# Reshaping a minibinder against a fungal profilin

We started with an 84-residue helical minibinder set against profilin, an actin-binding protein, from the fungal family Lichtheimiaceae. All the structures and outcomes here came from computation, and none was measured in the lab.

Target sequence: MSWQQYVDENLIGTGNVSQAGIFGLKDGSPWATSPSFEVKSSDIKKIIAGFHDQGISLHMSGIHVAGVMYSVIKADNLSIYGKKGTSGVCIAKTEQCLVIGVYKEGIEIGNCAKTVEQMADFLRQKNY

Starting binder: MSIIDRVKSFLLYIFPLRGNISKRDFRRMRQLMNDIREEYGDDFDEYFAEDEEVKNFTENASYETVMAVLGNLYQFLKEVEKRQ

The binder sat on the target through two helices. From helix 1, K8 lay on target M60, L11 on I56 and M60, L12 on I56, and F15 on Q54 and I56. In the loop that followed, binder R18 hydrogen-bonded to target Q54.

From helix 5, M67 rested on target H59 and Y74 on M60, while N72 hydrogen-bonded to S71 in a target strand. Binder Q75 touched target S61 and hydrogen-bonded to the backbone of M60 and S61.

Each step made one or more swaps in the incumbent, the best design up to that point, and was judged against it. Every swap was in the binder.

## 1. L11→I, R18→A and Q75→L

Together, L11→I, R18→A and Q75→L reduced predicted binding, and the model could no longer place the binder with confidence. Alanine could not make R18's hydrogen bond to target Q54, nor leucine those from Q75 to the target backbone. Isoleucine also changed the shape offered to target I56 and M60. Any of these might have been responsible.

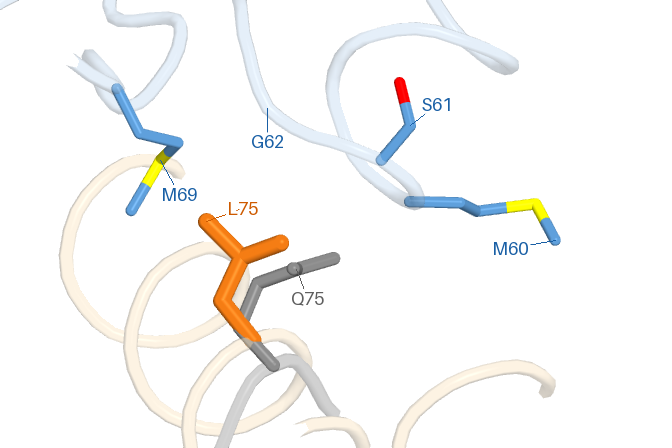
Q75→L beside target M60, S61, G62 and M69, with the old side chain in gray, the new one in orange and the target's residues in blue. In every panel, a dashed line is a polar contact in that particular model; the discussion ignores those that don't recur across predictions.

## 2. L12→K

With L12→K in helix 1, the design underperformed in silico. Leucine had rested on target I56, and the variant had no reliable pose. Perhaps this interface had too little other support to tolerate a charge beside that hydrophobic contact.

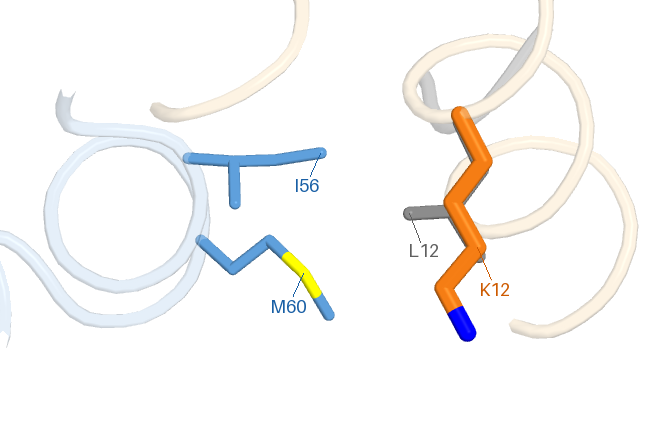
L12→K with target I56 and M60.

## 3. D45→E

D45→E left predicted binding essentially unchanged. Neither residue made lasting contact with the target from this spot in helix 3, and the charge stayed the same. The incumbent stood.

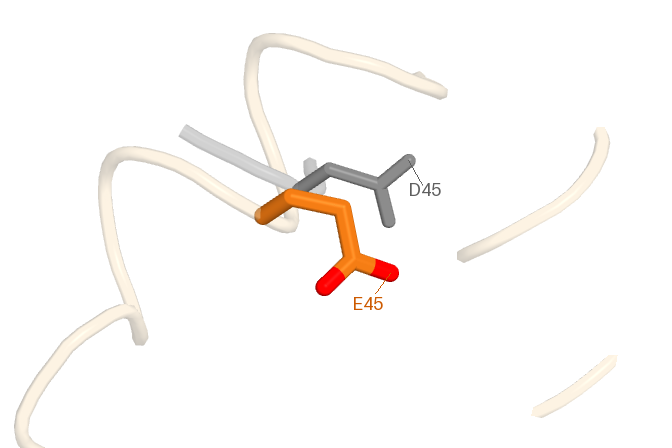
D45→E, with no target residue near enough to be drawn.

## 4. Q75→E

The swap Q75→E was expected to reduce affinity, and no dependable complex emerged. Glutamine's amide had bonded to the backbone of target M60 and S61. Glutamate is similar in size, but it is negative and normally cannot donate a hydrogen bond, so it was probably a poor partner for the backbone carbonyls there.

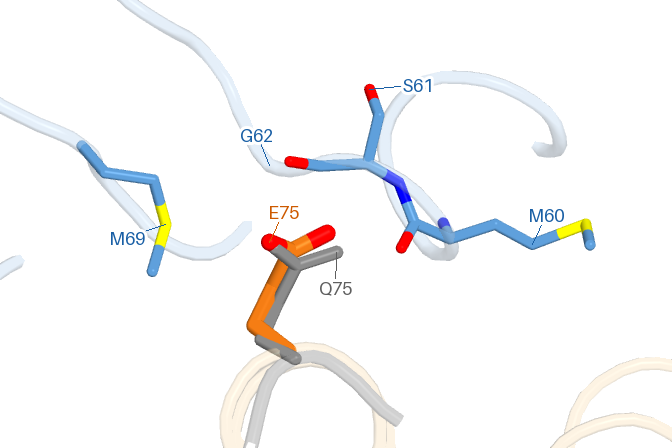
Q75→E with target M60, S61, G62 and M69.

## 5. F15→E, R18→E and M67→K

Combining F15→E, R18→E and M67→K made the design less likely to bind, by the model. Charges replaced the ring lying on target Q54 and I56 and the methionine lying on H59, while the partner of Q54 reversed its charge. The binder's placement became uncertain, and the blame could not be divided.

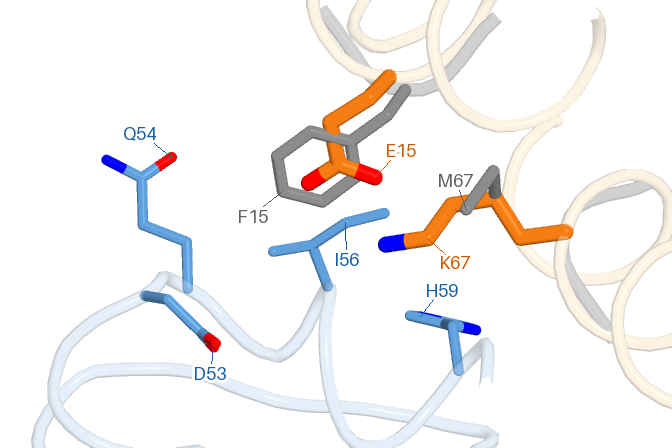
F15→E and M67→K, laid onto the earlier design's pose, with target D53, Q54, I56 and H59.

## 6. K78→F

K78→F in helix 5 reduced predicted binding. The lysine had only grazed target M60. A ring might seem a natural neighbor for methionine, yet the model found no convincing pose, and the old contact was too faint to explain why.

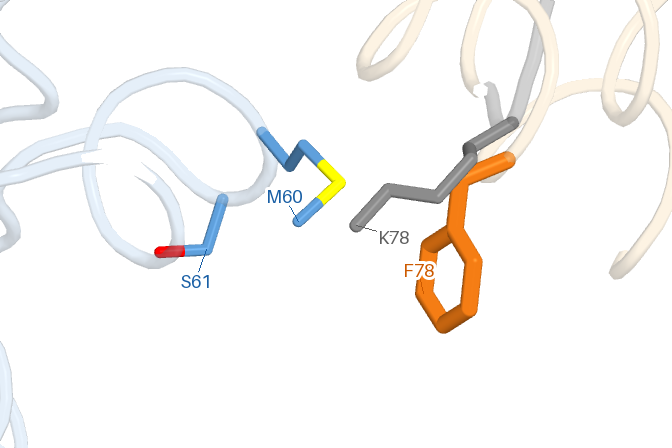
K78→F with target M60 and S61.

## 7. R18→L, E64→A and N72→S

The trio R18→L, E64→A and N72→S underperformed in silico, again without a trustworthy pose. Leucine gave up the hydrogen bond to target Q54, and serine shortened the side chain that had bonded to S71. Binder E64 had merely brushed target I73. The polar changes were plausible suspects, but neither was isolated.

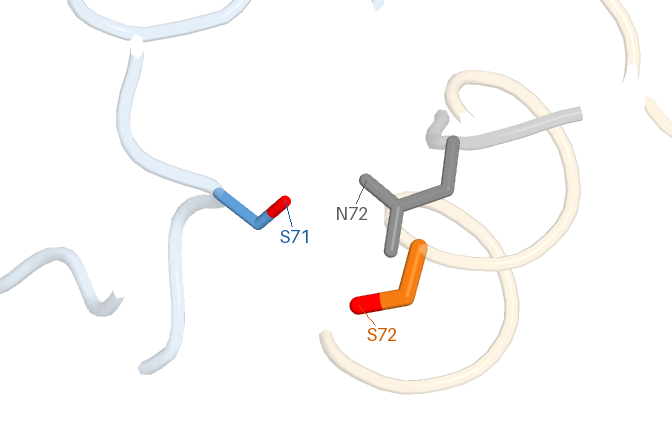
N72→S with target S71.

## 8. K8→E

After K8→E, the design was less likely to bind, by the model, and its position on the target was unresolved. Lysine's long hydrocarbon stem had lain against target M60. Glutamate has a shorter stem, and may have brought its charge too near that nonpolar surface.

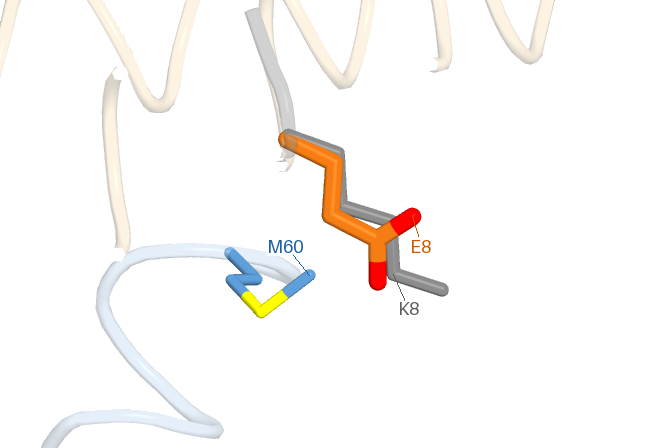
K8→E with target M60.

## 9. N72→T

N72→T improved predicted binding and became the incumbent. Threonine's hydroxyl kept the hydrogen bond to target S71, so the visible changes came elsewhere. Binder R18 now also packed against target Q54, the backbone of M67 bonded to H59, and K78 bonded to the backbone of M60, although Q75 slipped off S61. The more compact side chain may have let helix 5 settle differently.

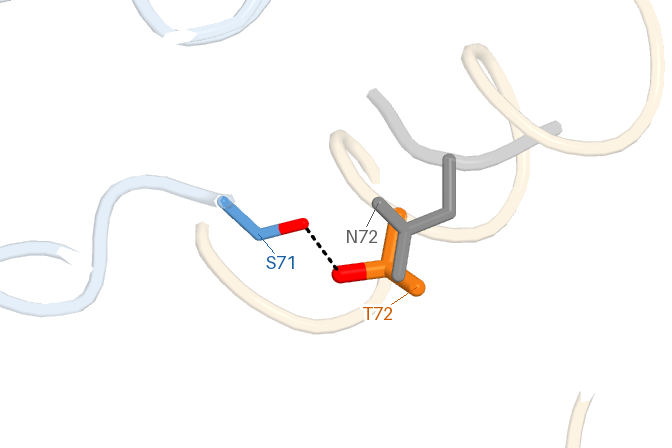
N72→T with target S71.

## 10. Q75→R

Q75→R was expected to enhance affinity, and it was carried forward. In the incumbent, glutamine had bonded to the backbone of target M60 and touched M69. Arginine kept both contacts, added hydrogen bonds to the H59 backbone and to S71, and lay along S61 and G62.

Arginine is long and ends in a flat group rich in hydrogen-bond donors, which apparently let it bridge the target's helix and strand. Binder F15 also gained contact with target H59, while the previous step's gains at R18, M67 and K78 disappeared.

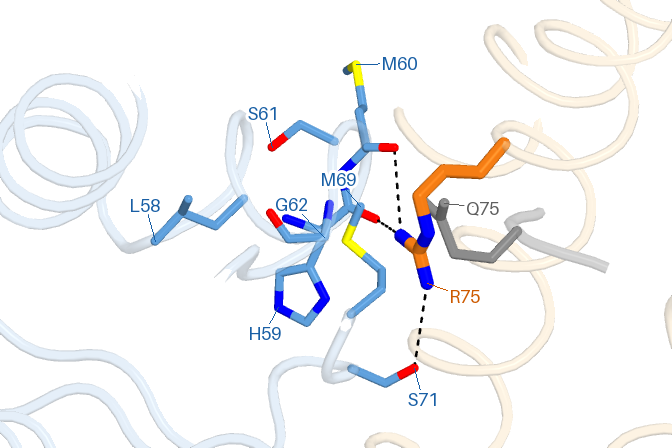
Q75→R with target L58, H59, M60, S61, G62, M69 and S71.

## 11. A68→L

With A68→L, the design outperformed the incumbent in silico and replaced it. Alanine had scarcely reached target S71, whereas leucine packed against both S71 and K83, presumably filling spare room between helix 5 and the target's strands. A salt bridge also appeared between E53, in binder helix 4, and target K83. Meanwhile, binder F15 left target H59, and R75 lost its bond to the M60 backbone.

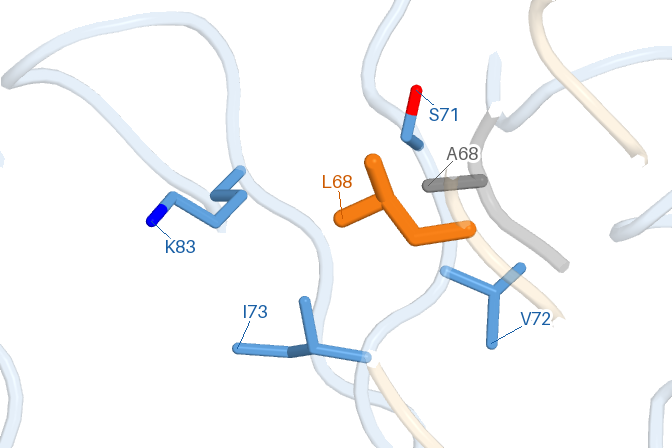
A68→L with target S71, V72, I73 and K83.

## 12. K8→L, E64→R and L68→Y

Predicted binding fell with K8→L, E64→R and L68→Y. Binder L8 still lay on target M60, and Y68 added I73 to its contacts with S71 and K83. But R64 pressed against target K74, bringing positive charges together. Binder L11 also lost target M60, and R75 lost M69. Repulsion or crowding could have contributed, though the swaps were not separated.

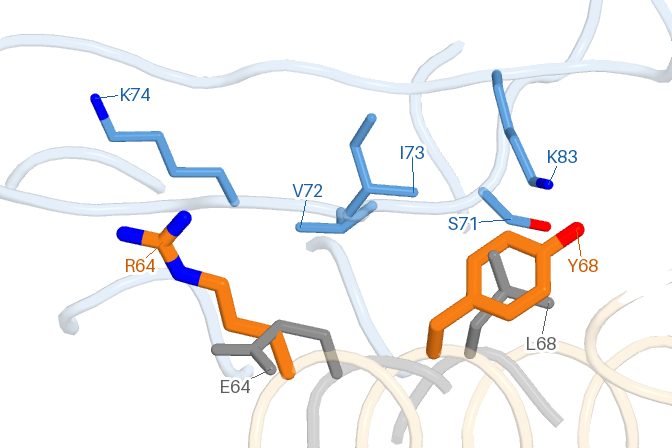
L68→Y and E64→R with target S71, V72, I73, K74 and K83.

## 13. F15→H

F15→H made the design more likely to bind, by the model, and gave a new incumbent. Like phenylalanine, histidine lay on target Q54 and I56, but it also hydrogen-bonded to the Q54 backbone. A polar ring seemed to suit this boundary between an exposed loop and a hydrophobic helix surface.

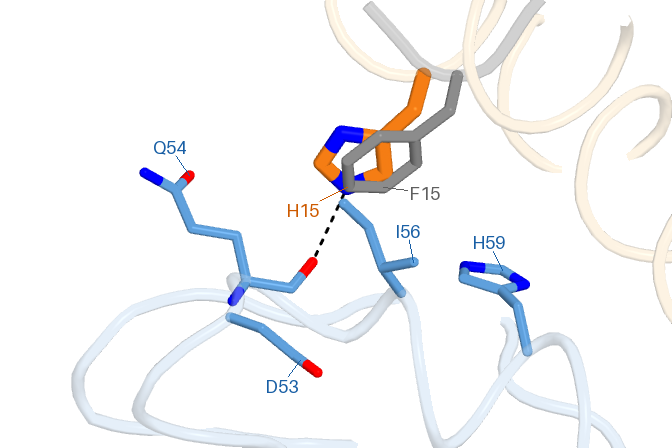
F15→H with target D53, Q54, I56 and H59.

## 14. R75→Y

R75→Y was expected to reduce affinity sharply. Tyrosine still touched target S61 and M69, but it lost arginine's hydrogen bonds to the H59 backbone and S71, along with the packing on M60 and G62. Binder L11 picked up contact with target I56, evidently little compensation. A rigid ring with one hydroxyl seemed unable to span the same polar partners.

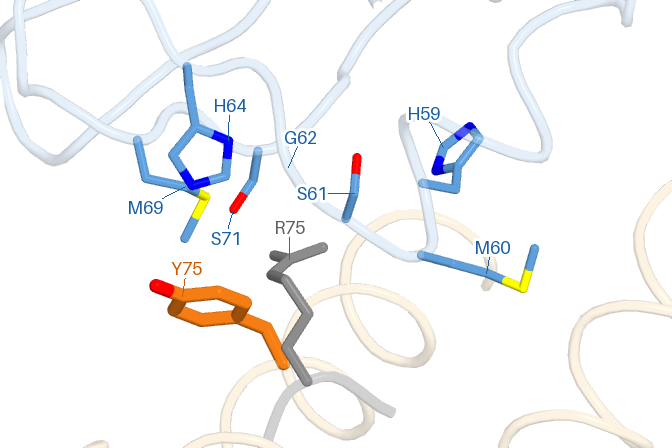
R75→Y with target H59, M60, S61, G62, H64, M69 and S71.

## 15. M67→L, L68→R and R75→K

The combination of M67→L, L68→R and R75→K underperformed by a wide margin in silico. Binder L67 stayed on target H59 and bonded to it through its backbone. R68 spread over target S71, V72, I73 and K83, but put its charge close to that of K83. K75 retained only the contact with target M69, and binder L12 came off I56.

The loss of arginine's hydrogen bonds echoed the tyrosine result and suggested that positive charge alone could not replace them. With repulsion also present, however, no single swap could be blamed.

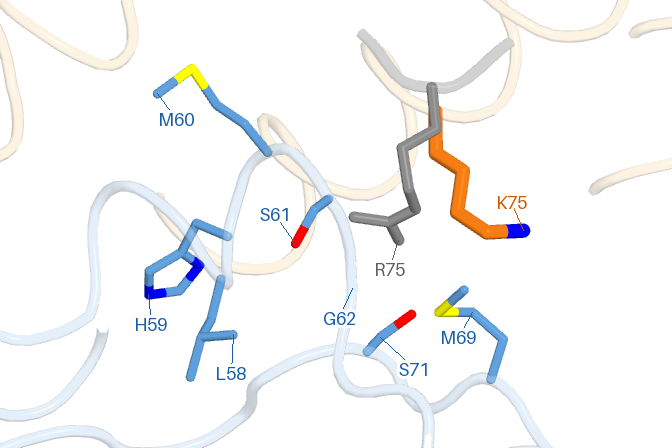
R75→K with target L58, H59, M60, S61, G62, M69 and S71.

## 16. L12→K

L12→K, now made in the current incumbent, left predicted binding about the same and was not adopted. Lysine packed on target I56 as leucine had, and binder L11 joined it there. This same swap had set back the starting design. Perhaps the contacts gained since then held the binder well enough for lysine's stem to stand in for leucine.

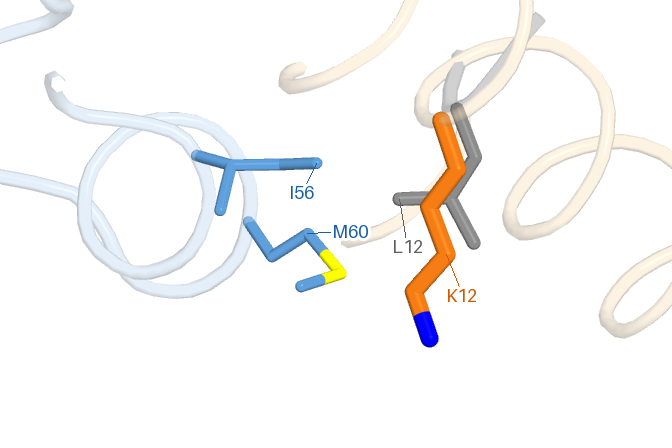
L12→K with target I56 and M60.

## 17. E53→D, E64→D and T72→N

E53→D, E64→D and T72→N improved predicted binding, and all were kept. Binder D53 preserved the salt bridge to target K83, and D64 remained at the fringe of I73. T72 had by now drifted almost clear of target S71, and asparagine restored the hydrogen bond. The backbone of binder M67 bonded to target H59 again, and L68 reached I73.

This undid the swap from step 9, hinting that the preferred residue at 72 depended on its neighbors. Still, the gain belonged to the group.

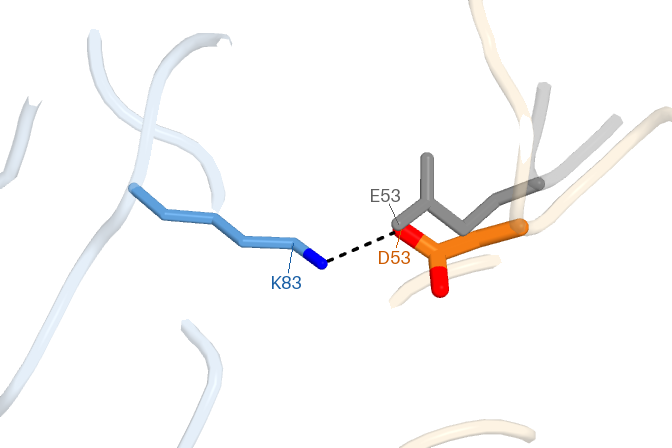
E53→D with target K83.

## 18. I4→E, F10→Q and L12→K

With I4→E, F10→Q and L12→K in helix 1, predicted binding was reduced, and the incumbent stayed. Binder positions 4 and 10 had no sustained target contact before or after. K12 lay on target M60, where leucine had lain on I56. That shift may have mattered, or removing hydrophobic residues may have loosened the binder's own fold. The contacts did not settle it.

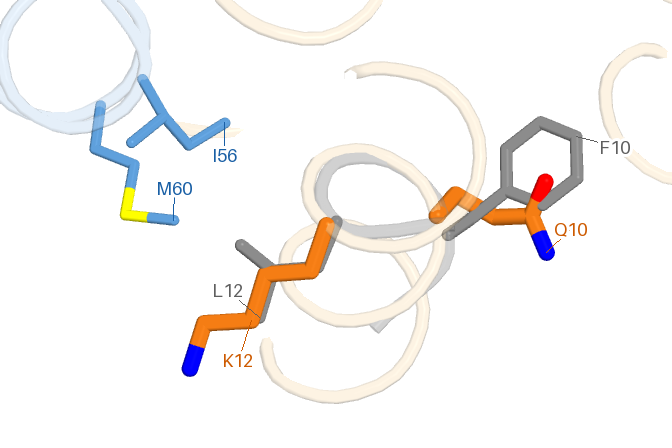
L12→K and F10→Q with target I56 and M60.

## What this target wants

The best design came from step 17. It far outperformed the start in silico, with a confidently modelled interface, and differed from it by F15→H, E53→D, E64→D, A68→L and Q75→R.

Final binder: MSIIDRVKSFLLYIHPLRGNISKRDFRRMRQLMNDIREEYGDDFDEYFAEDEDVKNFTENASYDTVMLVLGNLYRFLKEVEKRQ

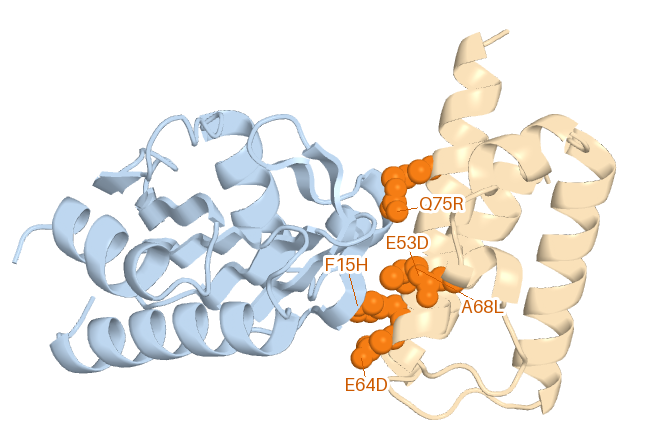
The whole final complex, with the target in pale blue, the binder in pale orange and the side chains that differ from the start as orange spheres.

The predictions favored hydrocarbon cover over target I56 and M60, supplied by binder L11, L12, Y74 and the stem of K8, with M67 resting on target H59. At the edge of that patch they favored a polar ring, H15, able both to pack and to bond to the target's Q54 backbone. Binder R18 also bonded to Q54, though it was never changed alone.

The clearest preference was for arginine at binder position 75, linking the target's H59 backbone to S71 while packing along M60 to G62 and M69. Around it, the predictions favored leucine at 68 against the target's strands, a small hydrogen-bonding residue at 72 facing S71, and an acidic residue at 53 paired with target K83.

They argued against glutamate or tyrosine at binder position 75 and, in the starting design, against glutamate at 8 and phenylalanine at 78. Lysine at 12 was at best neutral. More tentatively, since the evidence came from grouped swaps, they discouraged lysine at 75 and positive charges at 64 or 68, where the target presented its own K74 and K83.